An arginine sits in a loop beside the helices of a DUF493 domain-containing protein from Campylobacterota, and two tyrosines of a nanobody lie against it. The structures and binding effects described here are all computed predictions, never measurements.

Target sequence: MGYTNLTCQKLELNYPCVWKYKLIIKSDANIQTIIKQTISNRKHKGLTTNKSSKGKFVSYLVETQVQDEEDRLNLHRIFSNHKDIKMII

Starting nanobody, numbered sequentially along its chain: QVQLVESGGALVQPGGSLRLSCAASGFTSSSYLVRWYRQAPGKEREWVAGMYTGYPNPSYEDSVKGRFTISRDDARNTVYLQMNSLKPEDTAVYYCNVDSRGNYWGQGTQVTVSS

This is the structural model for those sequences.
Amino acid sequence: MGYTNLTCQKLELNYPCVWKYKLIIKSDANIQTIIKQTISNRKHKGLTTNKSSKGKFVSYLVETQVQDEEDRLNLHRIFSNHKDIKMII
Amino acid sequence: QVQLVESGGALVQPGGSLRLSCAASGFTSSSYLVRWYRQAPGKEREWVAGMYTGYPNPSYEDSVKGRFTISRDDARNTVYLQMNSLKPEDTAVYYCNVDSRGNYWGQGTQVTVSS
Repeated sequence: MGYTNLTCQKLELNYPCVWKYKLIIKSDANIQTIIKQTISNRKHKGLTTNKSSKGKFVSYLVETQVQDEEDRLNLHRIFSNHKDIKMII
Repeated sequence: QVQLVESGGALVQPGGSLRLSCAASGFTSSSYLVRWYRQAPGKEREWVAGMYTGYPNPSYEDSVKGRFTISRDDARNTVYLQMNSLKPEDTAVYYCNVDSRGNYWGQGTQVTVSS
């Protein structure tokens, strides 16, 4: 449970802070629908950053303010649990 | 453990209104996503509406926007779905979903819109 982001950096985070999630999304999925279903109406910035013509995935970078470690990890889990999000990098 | 109990589903005529409730217990997270889903017979479950605690301006599926309103009562730890201008196509079992430290679902409540 908390082994995501097991780098030595986690003890140095000062909350609240802006965090970036790089979502790897199935290319046939609707990104706007995914954002509504995960971020909902949290303030955020989003940008499609990569579109692999060889793979069936696109990357989408989401920046949002996270309030504490629980908030950051919960949002990570919300993304990971979405059927159209393959992974988070 | 977290438990979600939906209520308020009923038979209503087209054009009518209904308010669904989702009572949560065993839940102590400061940050979570609440959603409503629905599933009509023979169809896949579809997302209807969602809100993150602490943020205004919930999000809605296009077909219900302007007719349905999701809201939360912090004192009662209860989430609502106000459904106005109901149509036969809104007939479904409605499910409450909370996503936080885990992904939790209620049992569903039946809404039937028919003459």

The arginine is target R42, and the tyrosines are nanobody Y52 and Y55. Each step mutates the incumbent, the best design so far, and is judged against it. Mutated residues always belong to the nanobody.

The first step is S31T+P56K. In CDR1, S31 hydrogen-bonds to target D71 and N74, while P56 in CDR2 grazes target N41. The model suggests that the pair leaves affinity about where it was, so the starting design stays. T31 gives up serine's bonds, but K56 makes a backbone hydrogen bond with N41, and gains may offset losses.

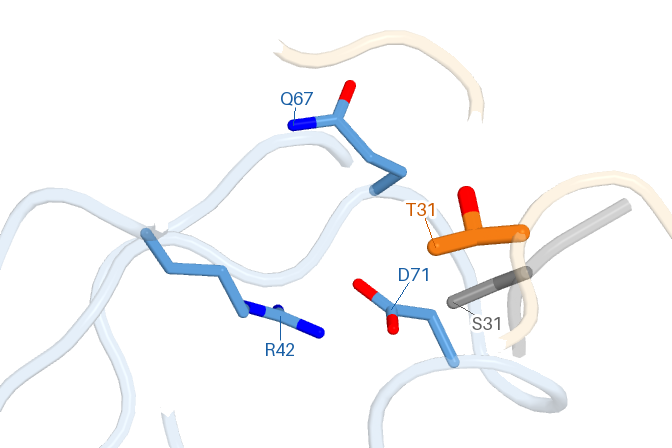
S31T near target R42, Q67 and D71, with the old side chain gray, the new one orange and target residues blue. Each close-up shows one of several predicted models, with close polar atoms joined by dashes; the text goes by what most predictions agree on, which may be fewer bonds.

Y52W changes a CDR2 tyrosine that packs against target R42 and I78. The variant is predicted to bind more strongly and becomes the incumbent. W52 keeps both partners, reaches target L75 and hydrogen-bonds to the backbone of target T38 and I39. The larger indole probably suits a site that offers both hydrophobic surface and backbone acceptors.

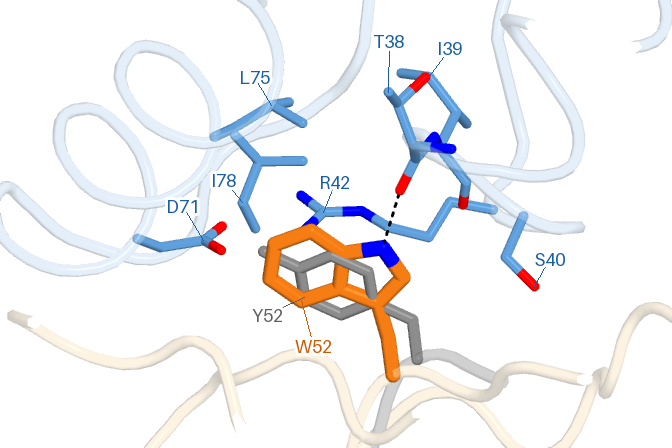
Y52W among target T38, I39, R42, L75 and I78.

Next comes R35H+Y55N. R35 in CDR1 hydrogen-bonds to the backbone of target Q37; Y55 lies on R42 and now hydrogen-bonds to it and to target Q67. Predicted affinity declines, and the pair is dropped. H35 preserves the backbone bond, whereas N55 scarcely reaches R42, making the lost ring the likelier cause.

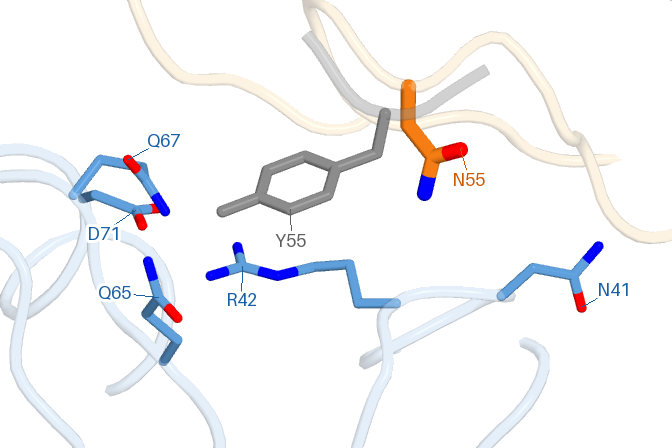
Y55N beside target R42 and Q67.

In L33I+N57I, the CDR1 leucine packs against target T38 and I78, and the CDR2 asparagine has a backbone hydrogen bond with N41. By the model's account, the pair likely diminishes binding greatly, and it is discarded. No reliable binding arrangement emerges to explain why, though branching close to the backbone could disturb either position.

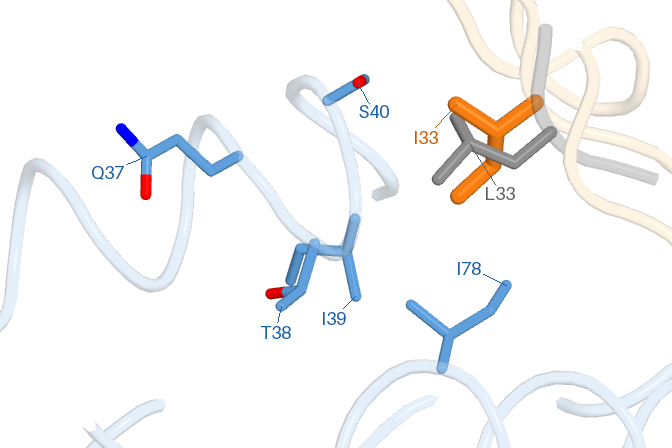
L33I near target T38 and I78.

S30T+M51Y alters two marginal residues, which brush target E70 and S40 respectively. The model puts affinity about level with that of the incumbent, which stays. Y51 gains a backbone hydrogen bond with S40, while nanobody S31 and S59 lose bonds to D71 and S40, perhaps an even trade.

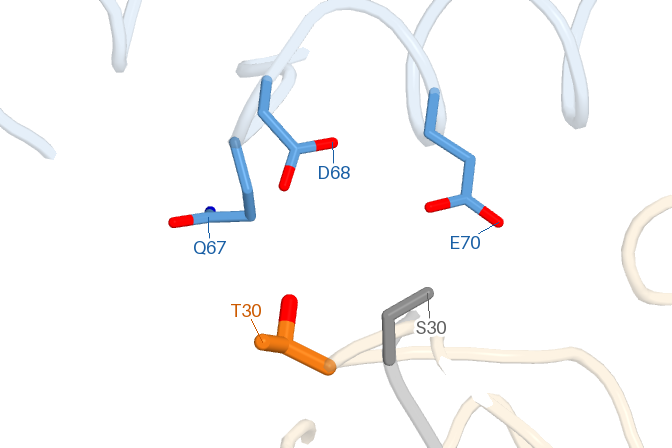
S30T near target D68 and E70.

S31T+Y55F replaces the serine bonded to D71 and the tyrosine bonded to R42 and Q67. This variant is expected to bind more tightly and takes over as incumbent. T31 makes only glancing contacts, and F55 packs against R42 and Q67. The ring appears to matter more than its hydroxyl, although neither mutation is tested alone.

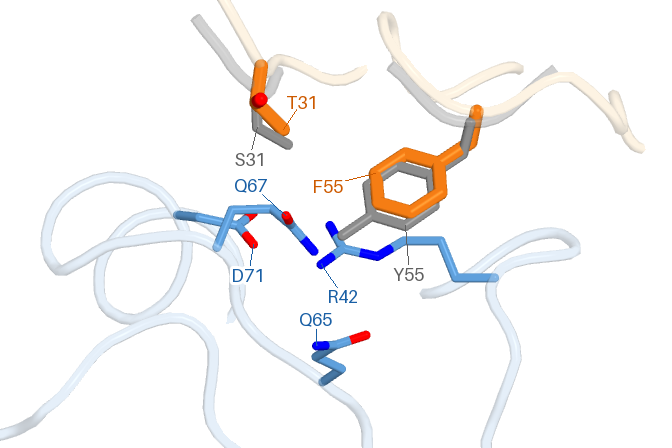
Y55F and S31T with target R42, Q67 and D71.

F55N+P58L exchanges that ring along with a CDR2 proline whose backbone hydrogen-bonds to N41. Computed affinity falls sharply, and the incumbent stands. The model cannot place the variant with confidence. Lost packing on R42 and crowding by leucine are both plausible causes.

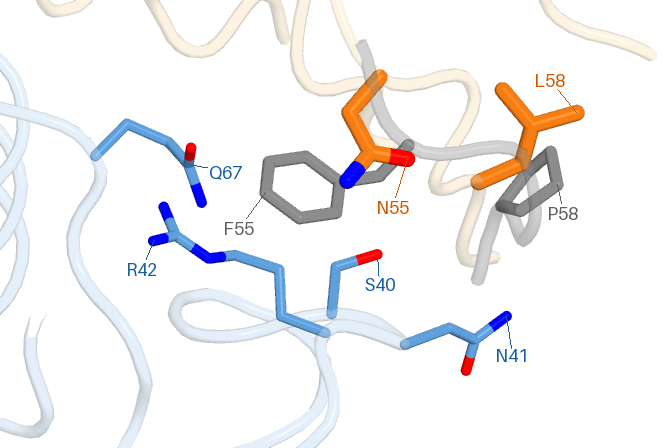
F55N and P58L near target S40, N41, R42 and Q67.

P58A+S59A changes the same proline and its neighbour, a serine hydrogen-bonded to S40 and the backbone of target K36. The model indicates that the pair likely enhances binding, and both mutations are carried forward. A58 only skims N41, and A59 rests on S40. With hydrogen bonds lost, the contacts do not explain the gain; the smaller residues may let the loop settle more comfortably.

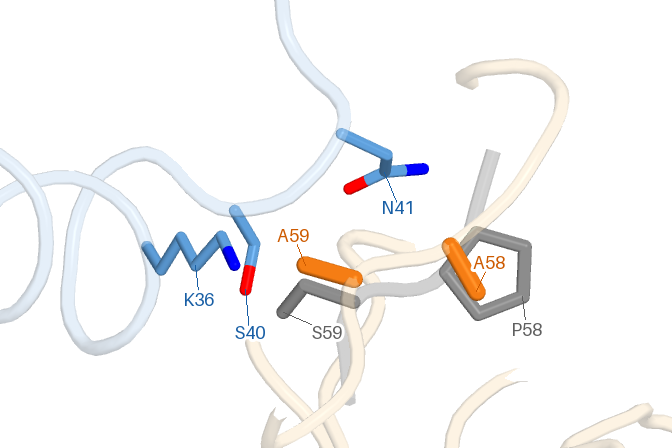
S59A and P58A beside target K36, S40 and N41.

W52Q+F55A replaces both aromatics on R42, which between them also touch target T38, I39, N41, Q67, L75 and I78. The model suggests far lower affinity, so both rings stay. No dependable complex is found. Glutamine can donate a hydrogen bond, but presumably neither it nor alanine supplies the broad surface of a ring.

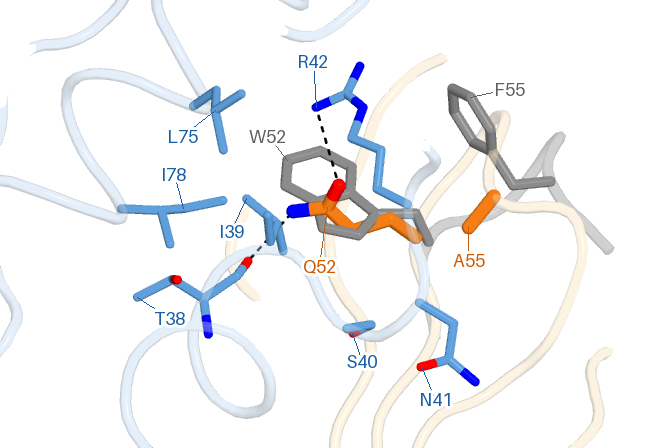
W52Q and F55A near target T38, I39, R42, L75 and I78.

In P56G+D99Y, the proline has a backbone hydrogen bond with N41, and the CDR3 aspartate pairs with target R77 and packs on I78. The variant is predicted to bind less strongly and is set aside. Y99 lies against N74, R77 and I78 but cannot form the salt bridge; G56 loses steady contact, and the R35 bond to Q37 and the F55 bond to N41 disappear. The added packing seems not to repay these polar losses.

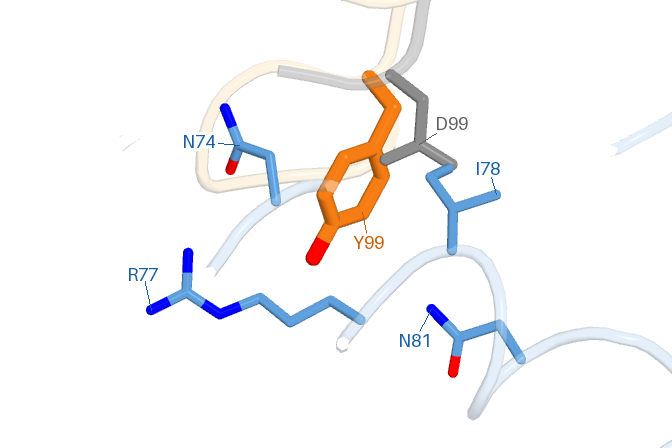
D99Y beside target N74, R77 and I78.

R35L+M51N changes the arginine bonded to the Q37 backbone and a methionine that grazes S40 and N41. Modelled affinity declines steeply, leaving the incumbent in place. N51 gains a backbone bond with S40, but L35 can only pack against Q37, and nanobody D62 loses its salt bridge to K36. Weaker polar anchoring along this edge may be responsible.

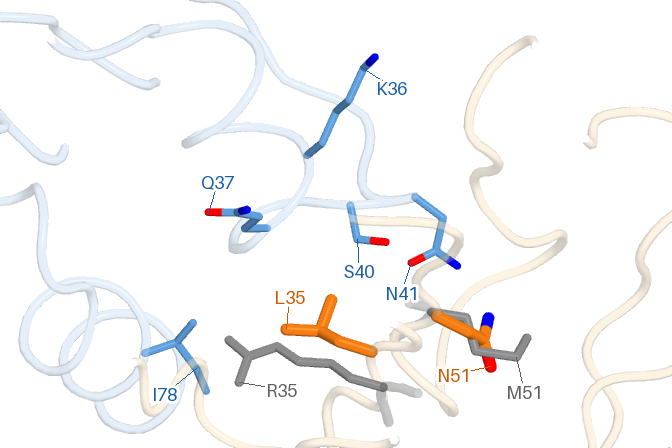
R35L and M51N near target K36, Q37, S40 and N41.

N57G+A58G removes two side chains by N41, where N57 makes a backbone hydrogen bond and A58 has only a light contact. According to the model, this likely strengthens binding, and the variant becomes the incumbent. The contacts are essentially unchanged and give no explanation. Glycines may allow the loop to follow the target with less strain.

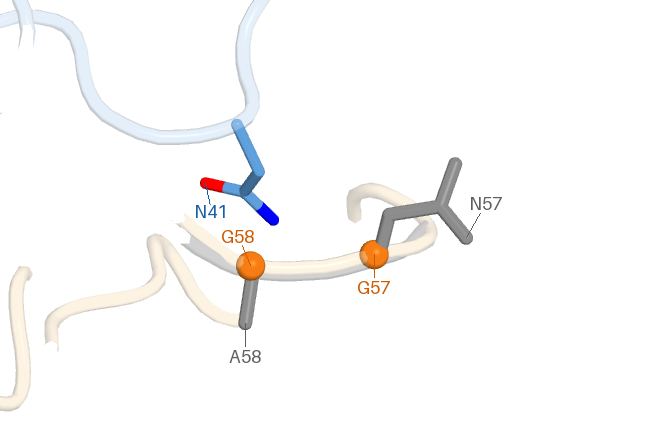
N57G and A58G beside target N41.

F55N+G58I replaces the ring on R42 and Q67 and a glycine that brushes N41. The model puts affinity far below the incumbent's, and the pair is rejected. N55 still touches R42 and Q67 and bonds to D71 and the backbone of target Q65, while I58 bonds to S40, backbone to backbone. Yet nanobody W52, P56 and G57 all lose their bonds to N41, suggesting that the loop is displaced.

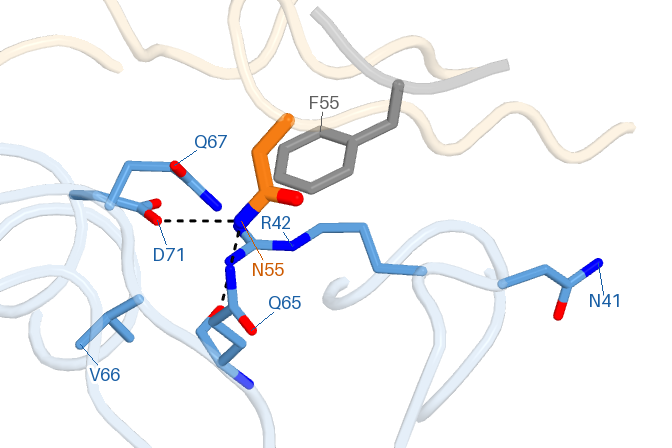
F55N among target R42, Q65, Q67 and D71.

S29T adds a methyl group to a CDR1 serine that now just reaches E70. The variant is expected to bind about as strongly as the incumbent, which is kept. T29 packs on E70 while nanobody R101 stops doing so, and one contact apparently substitutes for the other.

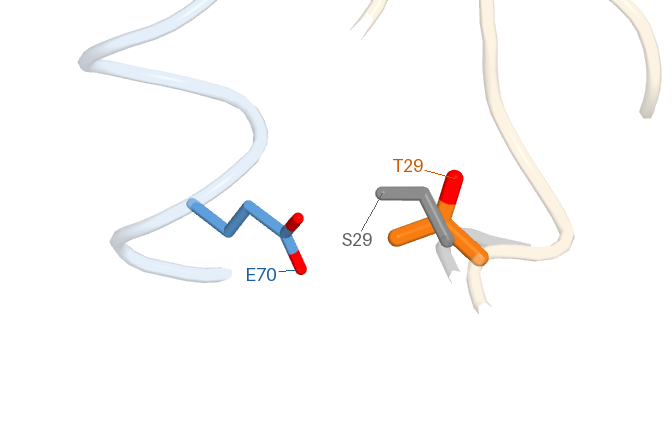
S29T next to target E70.

P56Q+G58E puts longer polar residues in place of the proline bonded to N41 and the glycine that skims it. Predicted affinity drops, and neither mutation is retained. Q56 and E58 repeat the old contacts, so the cause is unclear; their side chains may cost freedom or solvation for no return.

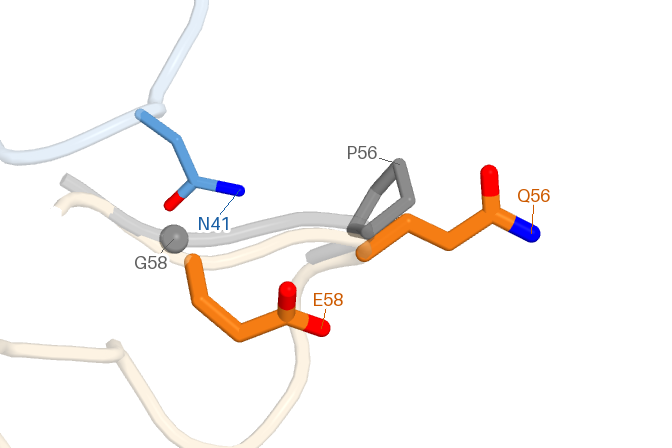
P56Q and G58E near target N41.

G50A+G58T enlarges two CDR2 glycines that lightly touch S40 and N41 respectively. In the model the pair likely weakens binding, so the glycines remain. A50 gains a backbone hydrogen bond with S40 and T58 one with N41, and nanobody L33 picks up T38. These additions do not account for the decline, which may reflect crowding or backbone strain.

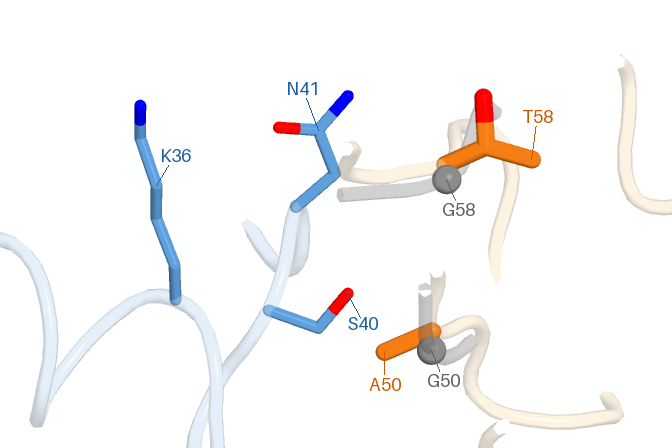
G50A and G58T beside target K36, S40 and N41.

The best design overall carries S31T+Y52W+Y55F+N57G+P58G+S59A. It is predicted to bind far better than the starting nanobody, with a confidently modelled interface.

Final sequence: QVQLVESGGALVQPGGSLRLSCAASGFTSSTYLVRWYRQAPGKEREWVAGMWTGFPGGAYEDSVKGRFTISRDDARNTVYLQMNSLKPEDTAVYYCNVDSRGNYWGQGTQVTVSS

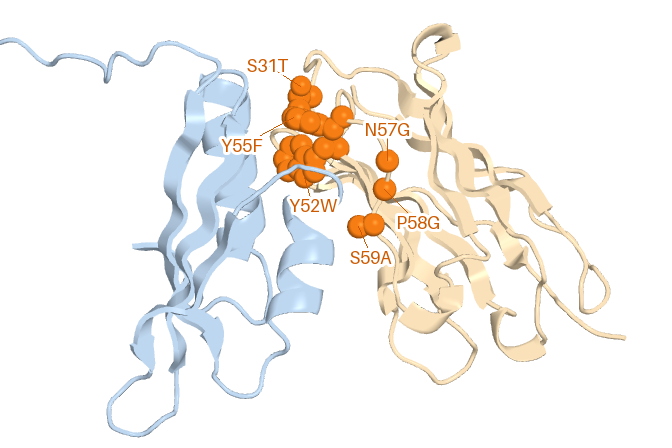
The final complex, with the target pale blue, the nanobody pale orange and side chains that differ from the start as orange spheres.

Against this target, the predictions favor two aromatics on R42: tryptophan at nanobody position 52, reaching L75, I78 and the T38 and I39 backbone, and phenylalanine at 55, reaching Q67. They favor a CDR2 that meets target N41 through backbone hydrogen bonds, with small residues at 57 to 59. Around this core, nanobody L33 packs on I78 and framework W47 on K36 and Q37, while nanobody D62, D99 and R101 form salt bridges with target K36, R77 and E70.

The predictions disfavor variants that lose either ring, put anything larger than alanine into position 58, or replace R35 or D99, though all these changes come in pairs and their individual costs are uncertain. Positions 29 to 31 appear tolerant of threonine. Extra hydrogen bonds alone are a poor guide, and the model seems to reward the fit of the whole CDR2 loop against target S40, N41 and R42.